Student: This site on CyaY, an iron-sulfur cluster assembly protein from Buchnera aphidicola subsp. Baizongia pistaciae, mixes carboxylates with lysines and leucines. How can an antibody cover the greasy parts while compensating the charged groups for the water they lose?

The target sequence is: MKKNNSNPLKINEYHTLVNKLFLLIEENIDKNQEKCDIDCELHHNMLIINLNNTNQVIINKQESLKQIWLATKKNGYHFEYINKQWICNRTKKDFWNVLQESCVYQTNKCIQFLKNIY

The starting Fv is: VH: QVQLVQSGAEVKKPGSSVKVSCKASGYISKASGISWVRQAPGQGLEWIGGIIPYLGTTNYNAKFQGRVTITVDKSTTTAYMELSSLRSEDTAVYFCARARLFGDGQLFTVWGQGTTVTVSS VL: DIQMTQSPSSLSASVGDRVTITCKASQSISSYLAWYQQKPGKAPKFLIYAADSRASGVPDRFSGSGSGTDFTLTISSLQPEDFATYFCQQFYSLPYTFGQGTKLEIK

Predicted structure:
């Protein structure tokens, strides 16, 4: 397609940004677990969000591409870190918007993900 | 949100064992582990070991290897730390803490209130 | 084992002061450093992670910096509730190790 280096991140910076993102997602889920049927499991490179009994949102590190991938039953999204935001390279949507959209109907609109929880 | 409630203070003789419990209350994510850290009187903090049940991993500080056993009862959300062959220098406050993964490392994000273990002859 | 060395061991300061506490690792730990605050008779409290990020609910006056082997915790305007002992911790490799602590006392 195009450009040889669309992500200027150093590998250590990539890992720190992703690890911070995963921590923020987990903290959002903790704040909502009492009222929402939602939990998560963090494996080394993968965060699994369980919604109700049967639906999942899976978020993977893609180290070689310095991307984050988000997958649902219906859709897949690939995010690059651009201007201090994780932006989908296909839809141009922000990661938090895609995460919110992927979870909202599965939790009867009870969960709200916040990029900053301070 | 999550609170860790530990069992009460213990007074033990040298050579005996102690088993401290740590019960998680409230909702917790499955991505939680439990670590144990101790603090001798007037001293700093020393990591003993930890368990991440969903990964099937248990790690111990080599200093305690062979004397410590860390387990979890998933049905009661309670972790246990058993330290055997107690010595007077094991006198300390023992804390449990929720461990969260950050890459390959762990952050101790929530701490129990501590359990005082006194070993005296 | 990675040794963590804090400086100073103790520090007297007044409310409103800017204080800086340092932590040095015996080898590079990248940014895998956390800070904890402990008040007498209480458990440690999670304060800073990844060298520079505040835990939830930690006031803006707390900041951390550093990478590799040299790290700092700064309190920009000391408040009465900040008098405590501060510990750094490396979470880069097992066994996880803590600095010896820095006791911050009221002058």
């Amino acid at each position: 397609m195009k450009k040889n280096n669309s992500n200027p991140l150093k590998i250590n910076e990539y890992h720190t940004l992703v690890n911070k993102l995963f921590l923020l997602i987990e903290e959002n889920i903790d704040k909502n677990q009492e009222k929402c049927d939602i939990d998560c499991e963090l494996h080394h490179n993968m965060l699994i969000i369980n919604l109700n009994n049967t639906n999942q949102v899976i978020i993977n590190k893609q180290e070689s591409l310095k991307q984050i991938w988000l997958a649902t039953k219906k859709n897949g999204y690939h995010f690059e870190y651009i201007n201090k935001q994780w932006i989908c390279n296909r839809t141009k949507k922000d990661f938090w918007n895609v995460l919110q959209e992927s979870c909202v109907y599965q939790t009867n609109k009870c969960i709200q993900f916040l990029k900053n929880i301070y | 949100q999550v609170q860790l409630v530990q069992s009460g203070a213990e007074v033990k003789k040298p050579g005996s064992s102690v088993k401290v419990s740590c019960k998680a209350s409230g909702y917790i994510s499955k991505a939680s582990g439990i670590s144990w850290v101790r603090q001798a009187p007037g001293q700093g903090l020393e990591w003993i070991g930890g368990i991440i049940p969903y990964l099937g991993t248990t790690n111990y500080n080599a200093k305690f290897q062979g004397r410590v056993t860390i387990t979890v009862d998933k049905s009661t959300t309670t972790a246990y730390m058993e330290l055997s062959s107690l010595r007077s220098e094991d006198t300390a406050v023992y804390f449990c803490a929720r461990a969260r993964l950050f890459g390959d490392g762990q952050l101790f994000t929530v701490w129990g209130q501590g359990t005082t273990v006194t070993v005296s002859s | 084992d990675i040794q963590m060395t804090q400086s100073p061991s103790s520090l007297s300061a007044s409310v409103g002061d800017r204080v800086t506490i340092t932590c040095k690792a015996s080898q590079s730990i990248s940014s895998y450093l956390a800070w904890y605050q402990q008040k007498p008779g209480k458990a440690p409290k999670f304060l800073i992670y990844a060298a520079d990020s505040r835990a939830s609910g930690v006031p803006d006056r707390f900041s951390g910096s550093g990478s590799g082997t040299d790290f700092t915790l700064t309190i920009s305007s000391l408040q009465p509730e900040d008098f405590a002992t501060y510990f750094c911790q490396q979470f880069y490799s097992l066994p996880y190790t803590f600095g010896q602590g820095t006791k911050l006392e009221i002058k």

Tutor: We can compare variants, though every complex is a computed model and every binding outcome a prediction, with nothing measured. H: and L: mark the antibody's heavy and light chains, and unprefixed residues belong to the target. Numbering is sequential along each chain.

Student: What does L:p.Ser56Leu do in CDR-L2?

Tutor: The serine grazes Glu27, Lys31, Ile117 and Tyr118. Predicted affinity is about the same after the swap, so it is not kept. Leucine lies against Glu27, Asn28, Lys31, Leu114 and Asn116, but the antibody shifts and H:Lys30 loses its salt bridge to Glu41, perhaps cancelling the gain.

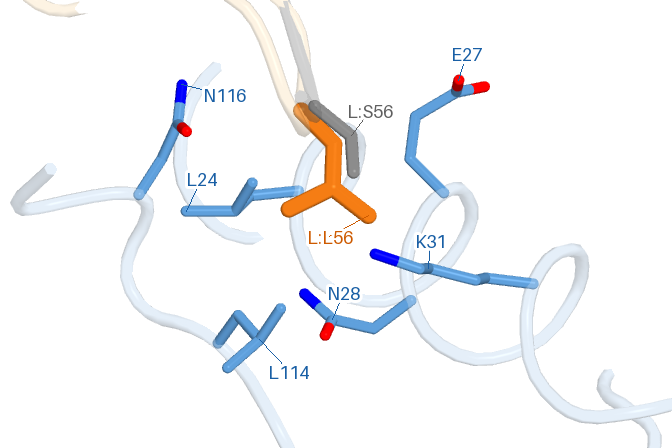
L:p.Ser56Leu near Glu27, Asn28 and Lys31, with the old binder overlaid on the new pose, the old side chain gray, the new one orange and target residues blue. Dashes in these pictures mark polar contacts in a single prediction; the text follows the consensus of the predictions, so the two can differ.

Student: And H:p.Tyr54Met in CDR-H2?

Tutor: The tyrosine rests on Leu42 and hydrogen-bonds to its backbone. The variant performs comparably in silico, and tyrosine stays. Methionine contacts Glu41 and Leu42, so packing may substitute for the hydrogen bond.

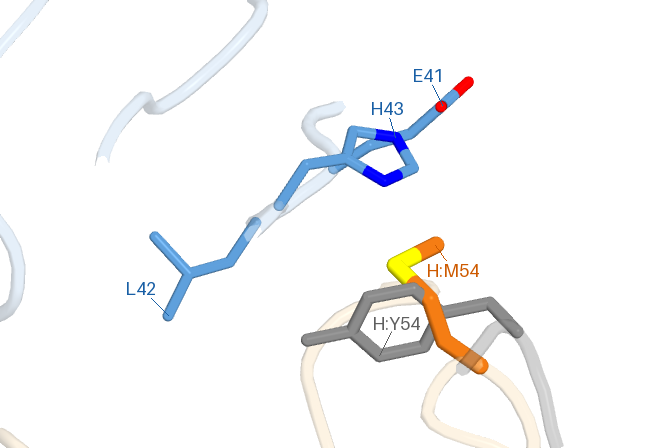
H:p.Tyr54Met beside Glu41, Leu42 and His43.

Student: What about its neighbor, H:p.Leu55Ser?

Tutor: This leucine has no stable target contact. Predicted affinity hardly moves, and the start remains the best design so far. Serine finds no partner either, which probably explains the indifference.

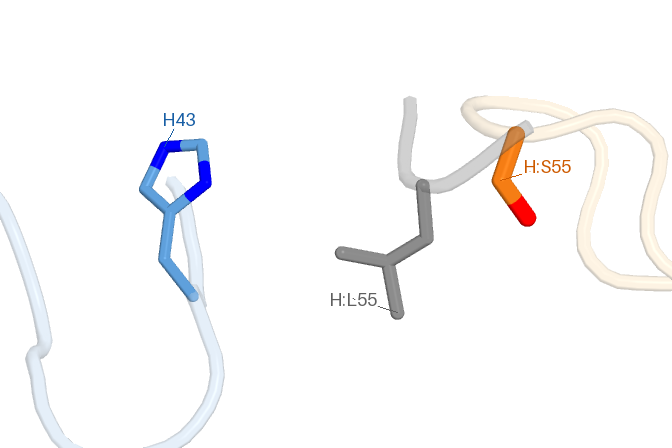
H:p.Leu55Ser near His43.

Student: Suppose H:p.Gly26Asn, H:p.Ile28Thr, L:p.Ser30Asn and L:p.Ser56Leu come together?

Tutor: H:Gly26 and L:Ser30 lack steady contacts, H:Ile28 brushes Gln33, and L:Ser56 has its glancing contacts around Glu27. The combination is a slightly better predicted binder, and all four swaps carry forward. In CDR-H1, H:Asn26 hydrogen-bonds to Glu34, an amide donor suiting a carboxylate, while L:Leu56 covers Glu27, Asn28 and Lys31. The other two make no lasting contact. Since the leucine alone is neutral, H:Asn26 is a plausible contributor, though it is not isolated here.

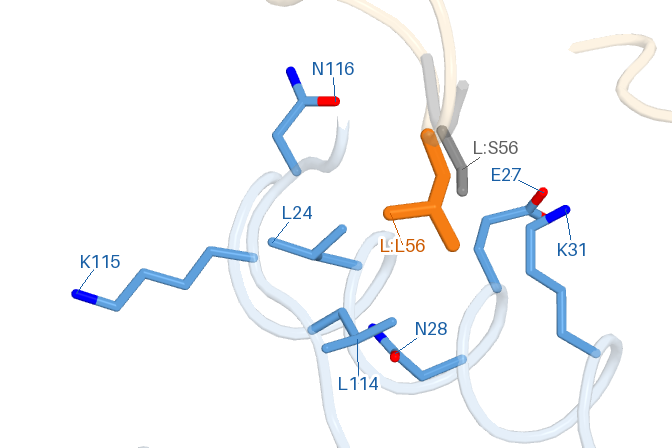
L:p.Ser56Leu near Glu27, Asn28 and Lys31, with the old binder overlaid on the new pose.

Student: How does H:p.Thr109His fare in CDR-H3?

Tutor: The threonine sits against Glu27. This variant is expected to be a weaker binder and is dropped. Histidine hydrogen-bonds to Glu27, but the pose moves, breaking CDR-H1 hydrogen bonds to Glu34 and Cys40. Accommodating the ring may cost more than its bond returns.

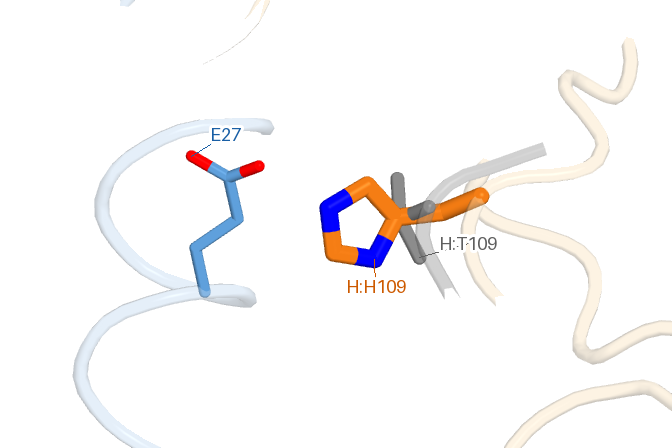
H:p.Thr109His beside Glu27.

Student: And H:p.Ala31Asn in CDR-H1?

Tutor: The alanine touches Cys40 and Glu41 on a target strand. Predicted affinity is essentially level, so alanine stays. Asparagine hydrogen-bonds to the backbones of Cys40 and Leu42, but H:Ser29 loses its own bond to Cys40, suggesting an even trade.

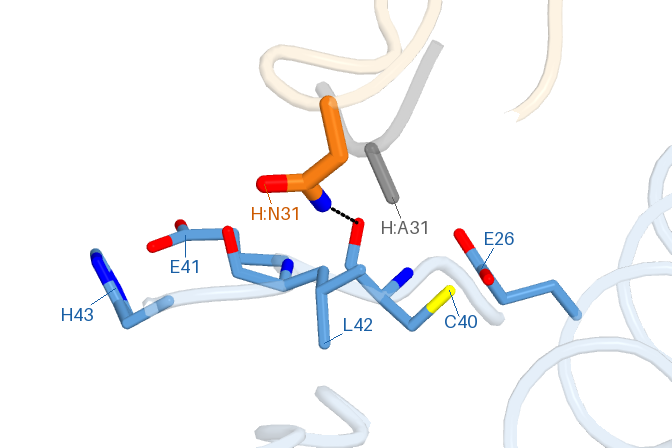
H:p.Ala31Asn beside Cys40, Glu41 and Leu42.

Student: What happens with H:p.Arg100Tyr?

Tutor: This CDR-H3 arginine lies along Leu23 and Glu26 and forms salt bridges with Glu27 and Asp30. The variant underperforms severely in silico and is discarded. No reliable pose emerges, so its contacts are unknown. A rigid, neutral ring presumably cannot replace a flexible cation among the helix's carboxylates.

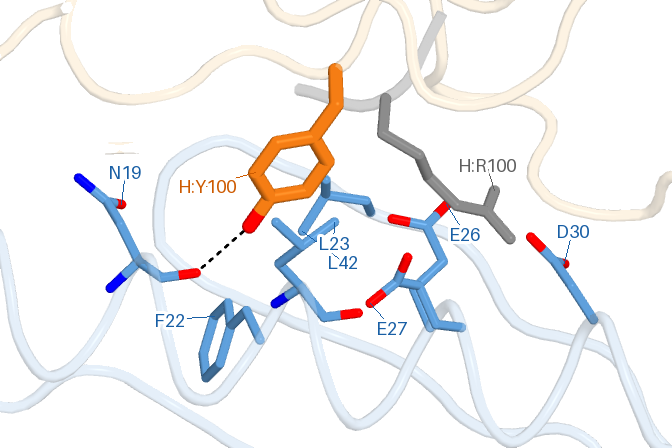
H:p.Arg100Tyr with Leu23, Glu26, Glu27 and Asp30.

Student: What of H:p.Asn26Gly, H:p.Ala31Leu, H:p.Thr109Leu and L:p.Asp52Thr together?

Tutor: H:Asn26 bonds to Glu34, H:Ala31 touches Cys40 and Glu41, H:Thr109 meets Glu27, and L:Asp52 pairs with Lys20. Predicted affinity is lower, so none is kept. In a shifted pose, H:Leu31 adds Glu26 and H:Leu109 adds Tyr118, while H:Gly26 and L:Thr52 hold nothing. The lost polar contacts may outweigh the extra packing.

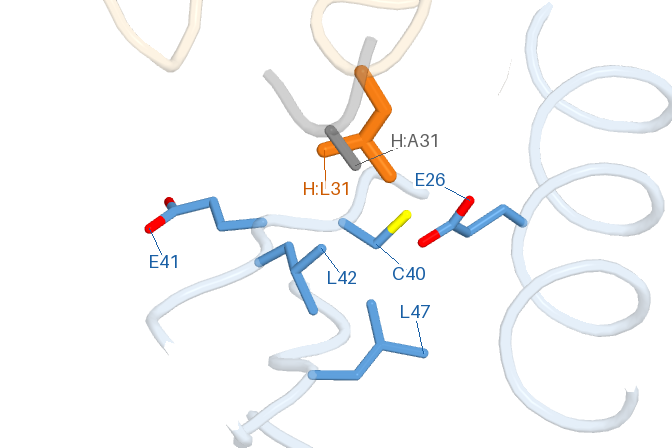
H:p.Ala31Leu among Glu26, Cys40 and Glu41.

Student: And H:p.Leu101Arg, H:p.Leu107Ile, H:p.Thr109Leu and L:p.Phe91Gln?

Tutor: In CDR-H3, H:Leu101 rests on Leu42, H:Leu107 skims Leu23 and H:Thr109 touches Glu27. L:Phe91 in CDR-L3 has no steady target partner. This is a far poorer predicted binder and is set aside. The pose changes, with H:Arg101 on Leu42, H:Ile107 on Leu23 and Tyr118, H:Leu109 on Tyr118, and L:Gln91 unengaged. Placing a charge against Leu42 could be costly, but no single swap can be blamed.

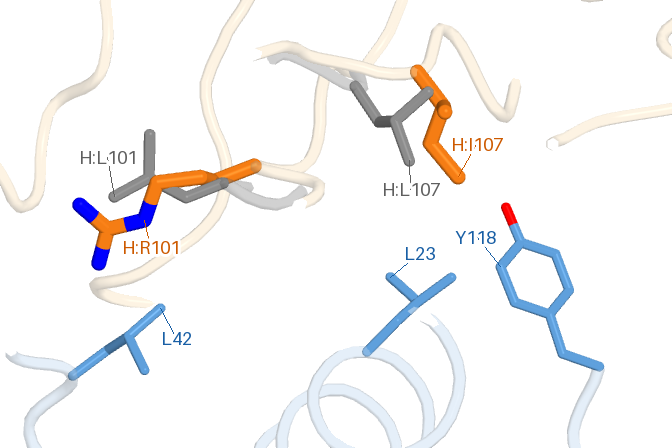
H:p.Leu101Arg and H:p.Leu107Ile with Leu23, Leu42 and Tyr118.

Student: What if H:p.Ala31Leu, H:p.Thr109Leu and L:p.Asp52Thr come with L:p.Leu56Ser?

Tutor: The first three positions again start on Cys40 and Glu41, on Glu27, and on Lys20, while L:Leu56 covers Glu27, Asn28 and Lys31. The variant roughly ties in silico and is not adopted. The antibody moves, putting H:Leu31 on Ile29, Gln33 and Cys40, and H:Leu109 on Glu27. L:Thr52 is unpaired, and L:Ser56 bonds to the backbones of Ile117 and Tyr118. The earlier variant sharing three of these swaps lacks H:Asn26, which hints at its value, although L:56 differs too.

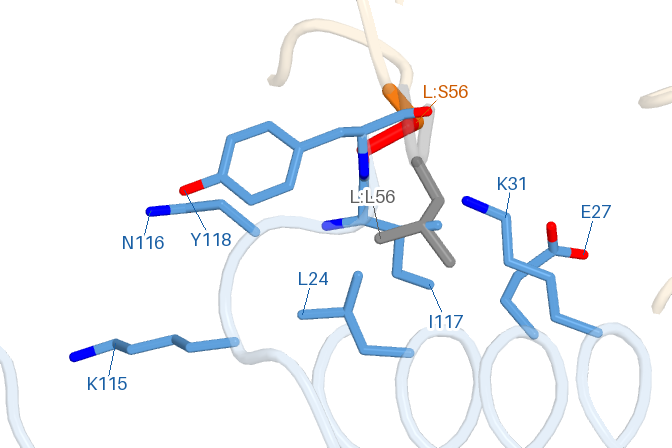
L:p.Leu56Ser near Glu27, Ile117 and Tyr118.

Student: How about H:p.Phe102Glu in CDR-H3?

Tutor: The ring leans on Asn19 and Lys20. Predicted affinity is far lower, so phenylalanine stays. The complex cannot be modeled with confidence. Although glutamate might seem a match for Lys20, it removes a broad packing surface and brings negative charge to an acid-rich site, and either could hurt.

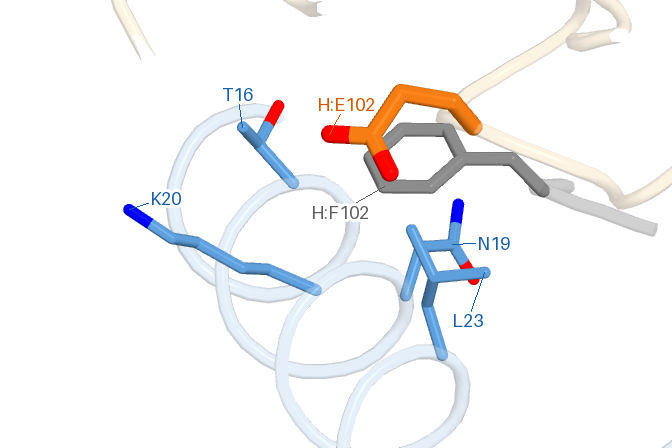
H:p.Phe102Glu with Asn19, Lys20 and Leu23.

Student: And L:p.Arg54Gln in CDR-L2?

Tutor: The arginine only just reaches Asn116. The variant is expected to bind about equally well and is not retained. Glutamine hydrogen-bonds to Asn116 through its own backbone, so the side chain probably matters little here.

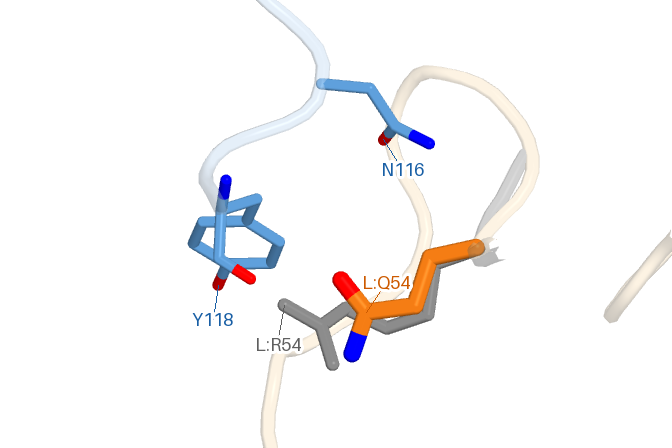
L:p.Arg54Gln near Asn116 and Tyr118.

Student: What comes of H:p.Tyr54Ile, H:p.Arg98Trp, H:p.Arg100Lys and L:p.Arg54Asp?

Tutor: H:Tyr54 now only grazes Leu42, as L:Arg54 does Asn116. H:Arg98 pairs with Asp30, and H:Arg100 with Glu27 and Asp30. The set underperforms in silico and is dropped. In the altered pose, H:Lys100 preserves both salt bridges and H:Ile54 still grazes Leu42, but H:Trp98 and L:Asp54 have no stable contacts. Losing a cation at Asp30 is one plausible cause.

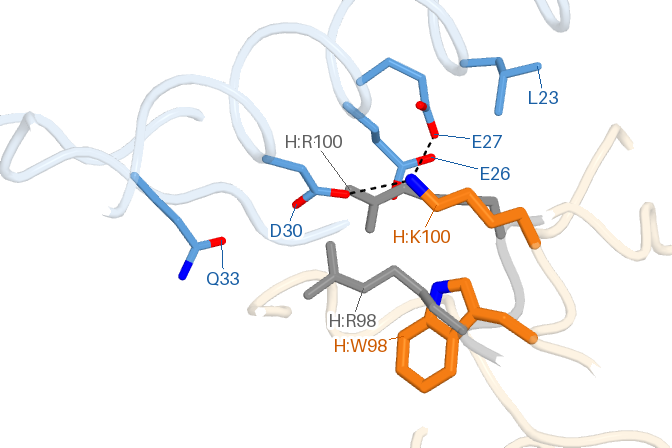
H:p.Arg100Lys and H:p.Arg98Trp near Glu26, Glu27 and Asp30.

Student: And H:p.Tyr27His, H:p.Phe102Tyr, H:p.Thr109Arg and L:p.Leu56Gln?

Tutor: H:Tyr27 brushes Gln33 and Asp39, H:Phe102 meets Asn19 and Lys20, H:Thr109 meets Glu27, and L:Leu56 covers Glu27, Asn28 and Lys31. The result is expected to be a much weaker binder, so nothing carries over. H:His27 is unengaged, H:Tyr102 keeps the ring's contacts, L:Gln56 touches Lys31 and Ile117, and H:Arg109 bridges to Glu27 and Asp30. The pose shifts, but these contacts do not readily explain so large a loss.

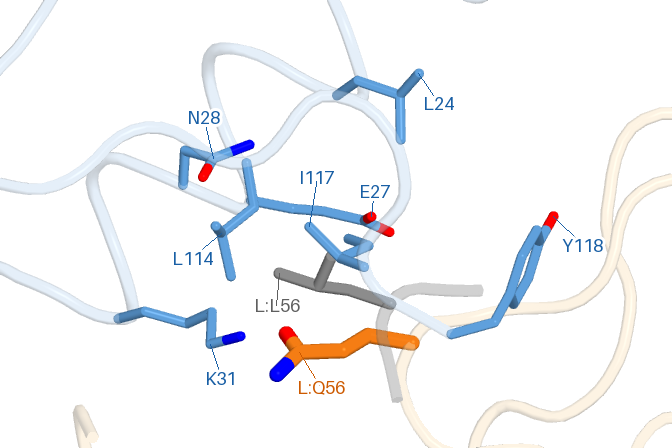
L:p.Leu56Gln among Glu27, Lys31 and Ile117.

Student: What about H:p.Asn26Glu, H:p.Ala31His, L:p.Tyr49Met and L:p.Ala50Asp?

Tutor: H:Asn26 bonds to Glu34, and H:Ala31 touches Cys40 and Glu41. Framework residue L:Tyr49 lies on Lys20 and Leu23, with L:Ala50 also against Lys20. Predicted affinity is much lower, and the set is rejected. There is no trustworthy pose to inspect. Repulsion between H:Glu26 and Glu34 is one possibility, and lost aromatic packing is another.

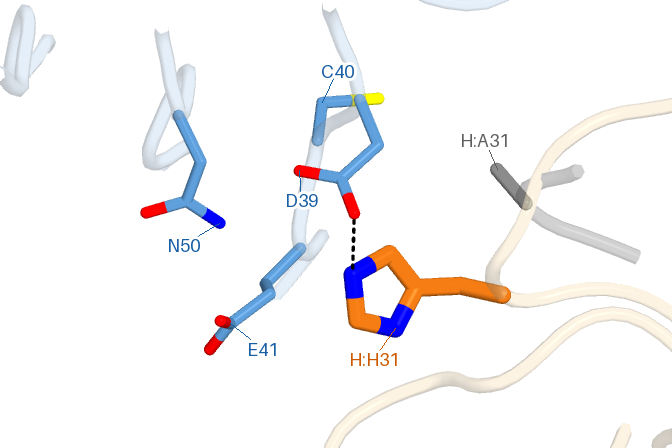
H:p.Ala31His near Asp39, Cys40 and Glu41, with the old binder overlaid on the new pose.

Student: What does L:p.Leu56Met do?

Tutor: The leucine contacts Glu27, Asn28 and Lys31. Methionine outperforms it in silico, giving a new best design so far. It keeps those partners, adds Leu24 and Ile117, and hydrogen-bonds to Glu27 through its own backbone. An unbranched, flexible chain may reach nonpolar surface more easily than leucine, while being greasier than glutamine. The pose also shifts, adding a backbone bond between H:Val2 and Asp30 and losing the H:Asn26 bond to Glu34.

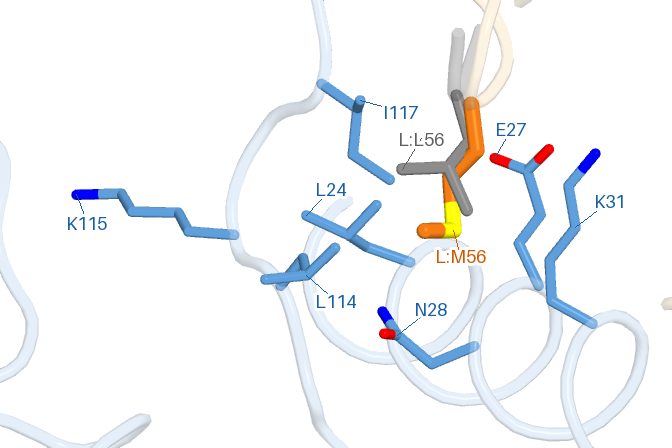
L:p.Leu56Met among Leu24, Glu27, Asn28, Lys31 and Ile117.

Student: And H:p.Tyr54Leu, H:p.Leu55Met, H:p.Arg100His and H:p.Thr109Lys?

Tutor: H:Tyr54 now spans Glu41, Leu42 and His43, with H:Leu55 skimming the latter two. H:Arg100 lies on Glu26 and pairs with Asp30, which also hydrogen-bonds to H:Thr109. This is a much poorer predicted binder and goes no further. In a changed pose, H:Leu54 scarcely reaches Leu42, H:Met55 is unengaged, H:His100 bonds to Glu26, and H:Lys109 pairs with Glu27. Histidine is short and mostly neutral, so losing the Asp30 bridge, along with strand packing, may be responsible.

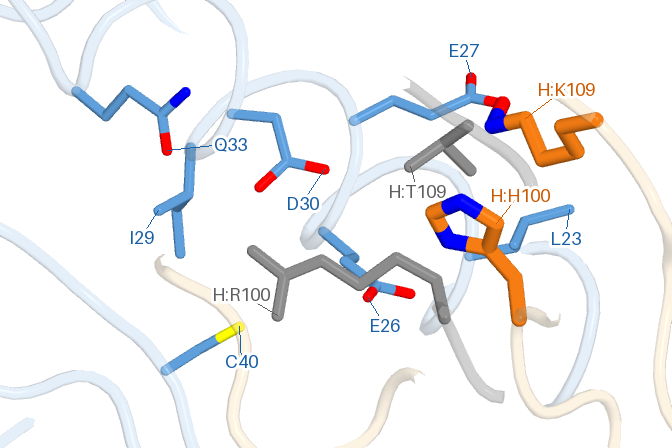
H:p.Arg100His and H:p.Thr109Lys near Glu26, Glu27 and Asp30.

Student: How does L:p.Ser53Thr fare in CDR-L2?

Tutor: The serine makes only marginal contact with Lys20 and Tyr118. Predicted affinity is higher with threonine, and the swap is kept. It hydrogen-bonds to Lys20, while elsewhere H:Tyr27 gains a backbone bond with Gln33. Serine can bond to Lys20 too, as in the starting design, so threonine's branch may help by holding the hydroxyl in position.

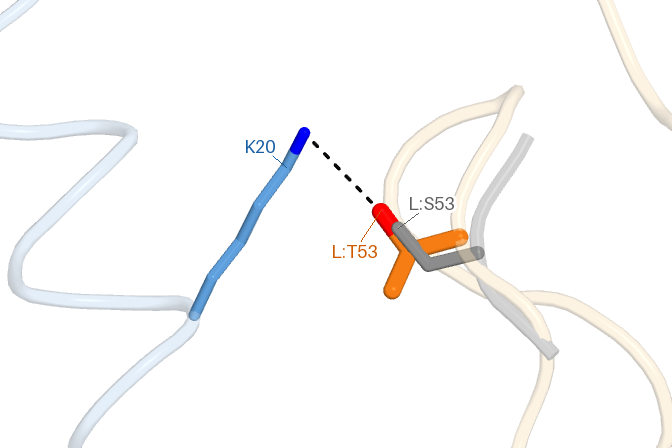
L:p.Ser53Thr beside Lys20.

Student: What about H:p.Tyr27Ala, H:p.Thr28Lys, L:p.Tyr49His and L:p.Thr53Ser?

Tutor: Besides its Gln33 bond, H:Tyr27 covers Lys35, Cys36 and Asp37. H:Thr28 bonds to Asp37, L:Tyr49 rests on Leu23, and L:Thr53 bonds to Lys20. Predicted affinity is about unchanged, so the best design so far stands. H:Ala27 loses contact, but H:Lys28 forms a salt bridge with Asp37 and a hydrogen bond to Asn53. L:His49 touches Lys20 and Leu23, and L:Ser53 keeps the Lys20 bond. Gains and losses plausibly balance.

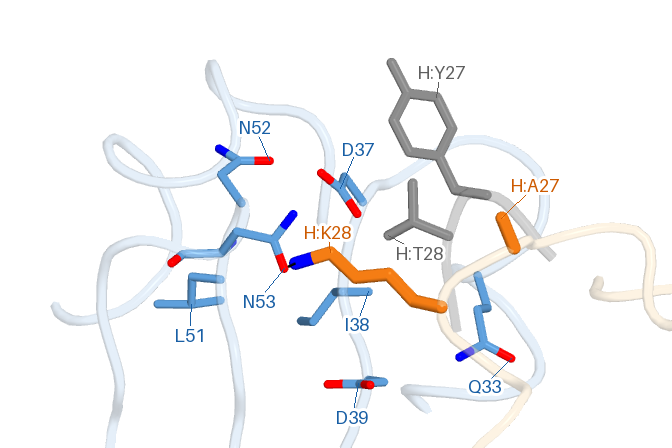
H:p.Thr28Lys and H:p.Tyr27Ala near Gln33, Asp37, Asp39 and Asn53.

Student: Which design is best overall?

Tutor: It carries H:p.Gly26Asn, H:p.Ile28Thr, L:p.Ser30Asn, L:p.Ser53Thr and L:p.Ser56Met. It is expected to be a far stronger binder than the start, and its interface is modeled with confidence.

Its sequence is: VH: QVQLVQSGAEVKKPGSSVKVSCKASNYTSKASGISWVRQAPGQGLEWIGGIIPYLGTTNYNAKFQGRVTITVDKSTTTAYMELSSLRSEDTAVYFCARARLFGDGQLFTVWGQGTTVTVSS VL: DIQMTQSPSSLSASVGDRVTITCKASQSINSYLAWYQQKPGKAPKFLIYAADTRAMGVPDRFSGSGSGTDFTLTISSLQPEDFATYFCQQFYSLPYTFGQGTKLEIK

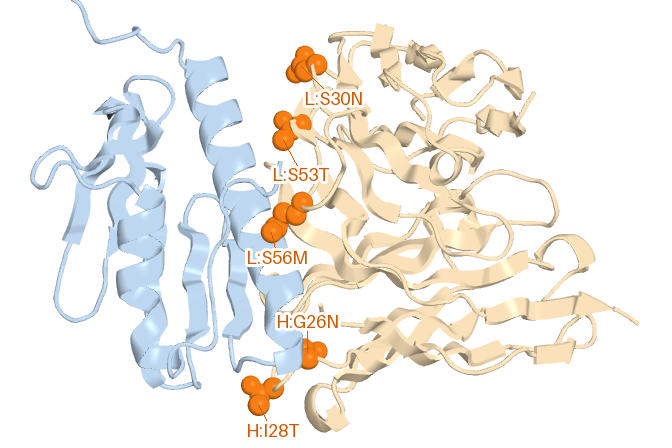
The final complex, with the target pale blue, the binder pale orange and side chains that differ from the start as orange spheres.

Student: So what does this target want from a binder?

Tutor: The predictions favor cations at H:98 and H:100 facing the acidic helix around Asp30, an aromatic ring at H:102 against Asn19 and Lys20, and nonpolar packing on Leu42 from H:54 and H:101. The clearest gains come from modest CDR-L2 swaps: flexible, hydrophobic methionine at L:56 reaching Leu24, and threonine at L:53 joining L:Asp52 at Lys20. More tentatively, they favor a neutral amide at H:26 and threonine at H:109.

They disfavor tyrosine at H:100, glutamate at H:102 and histidine at H:109, each seen as a single swap. Extra positive charge is no automatic remedy either, since both combinations with a cation at H:109 gain salt bridges there yet have far lower predicted affinity. A new contact seems to pay only when it outweighs what the rest of the interface gives up.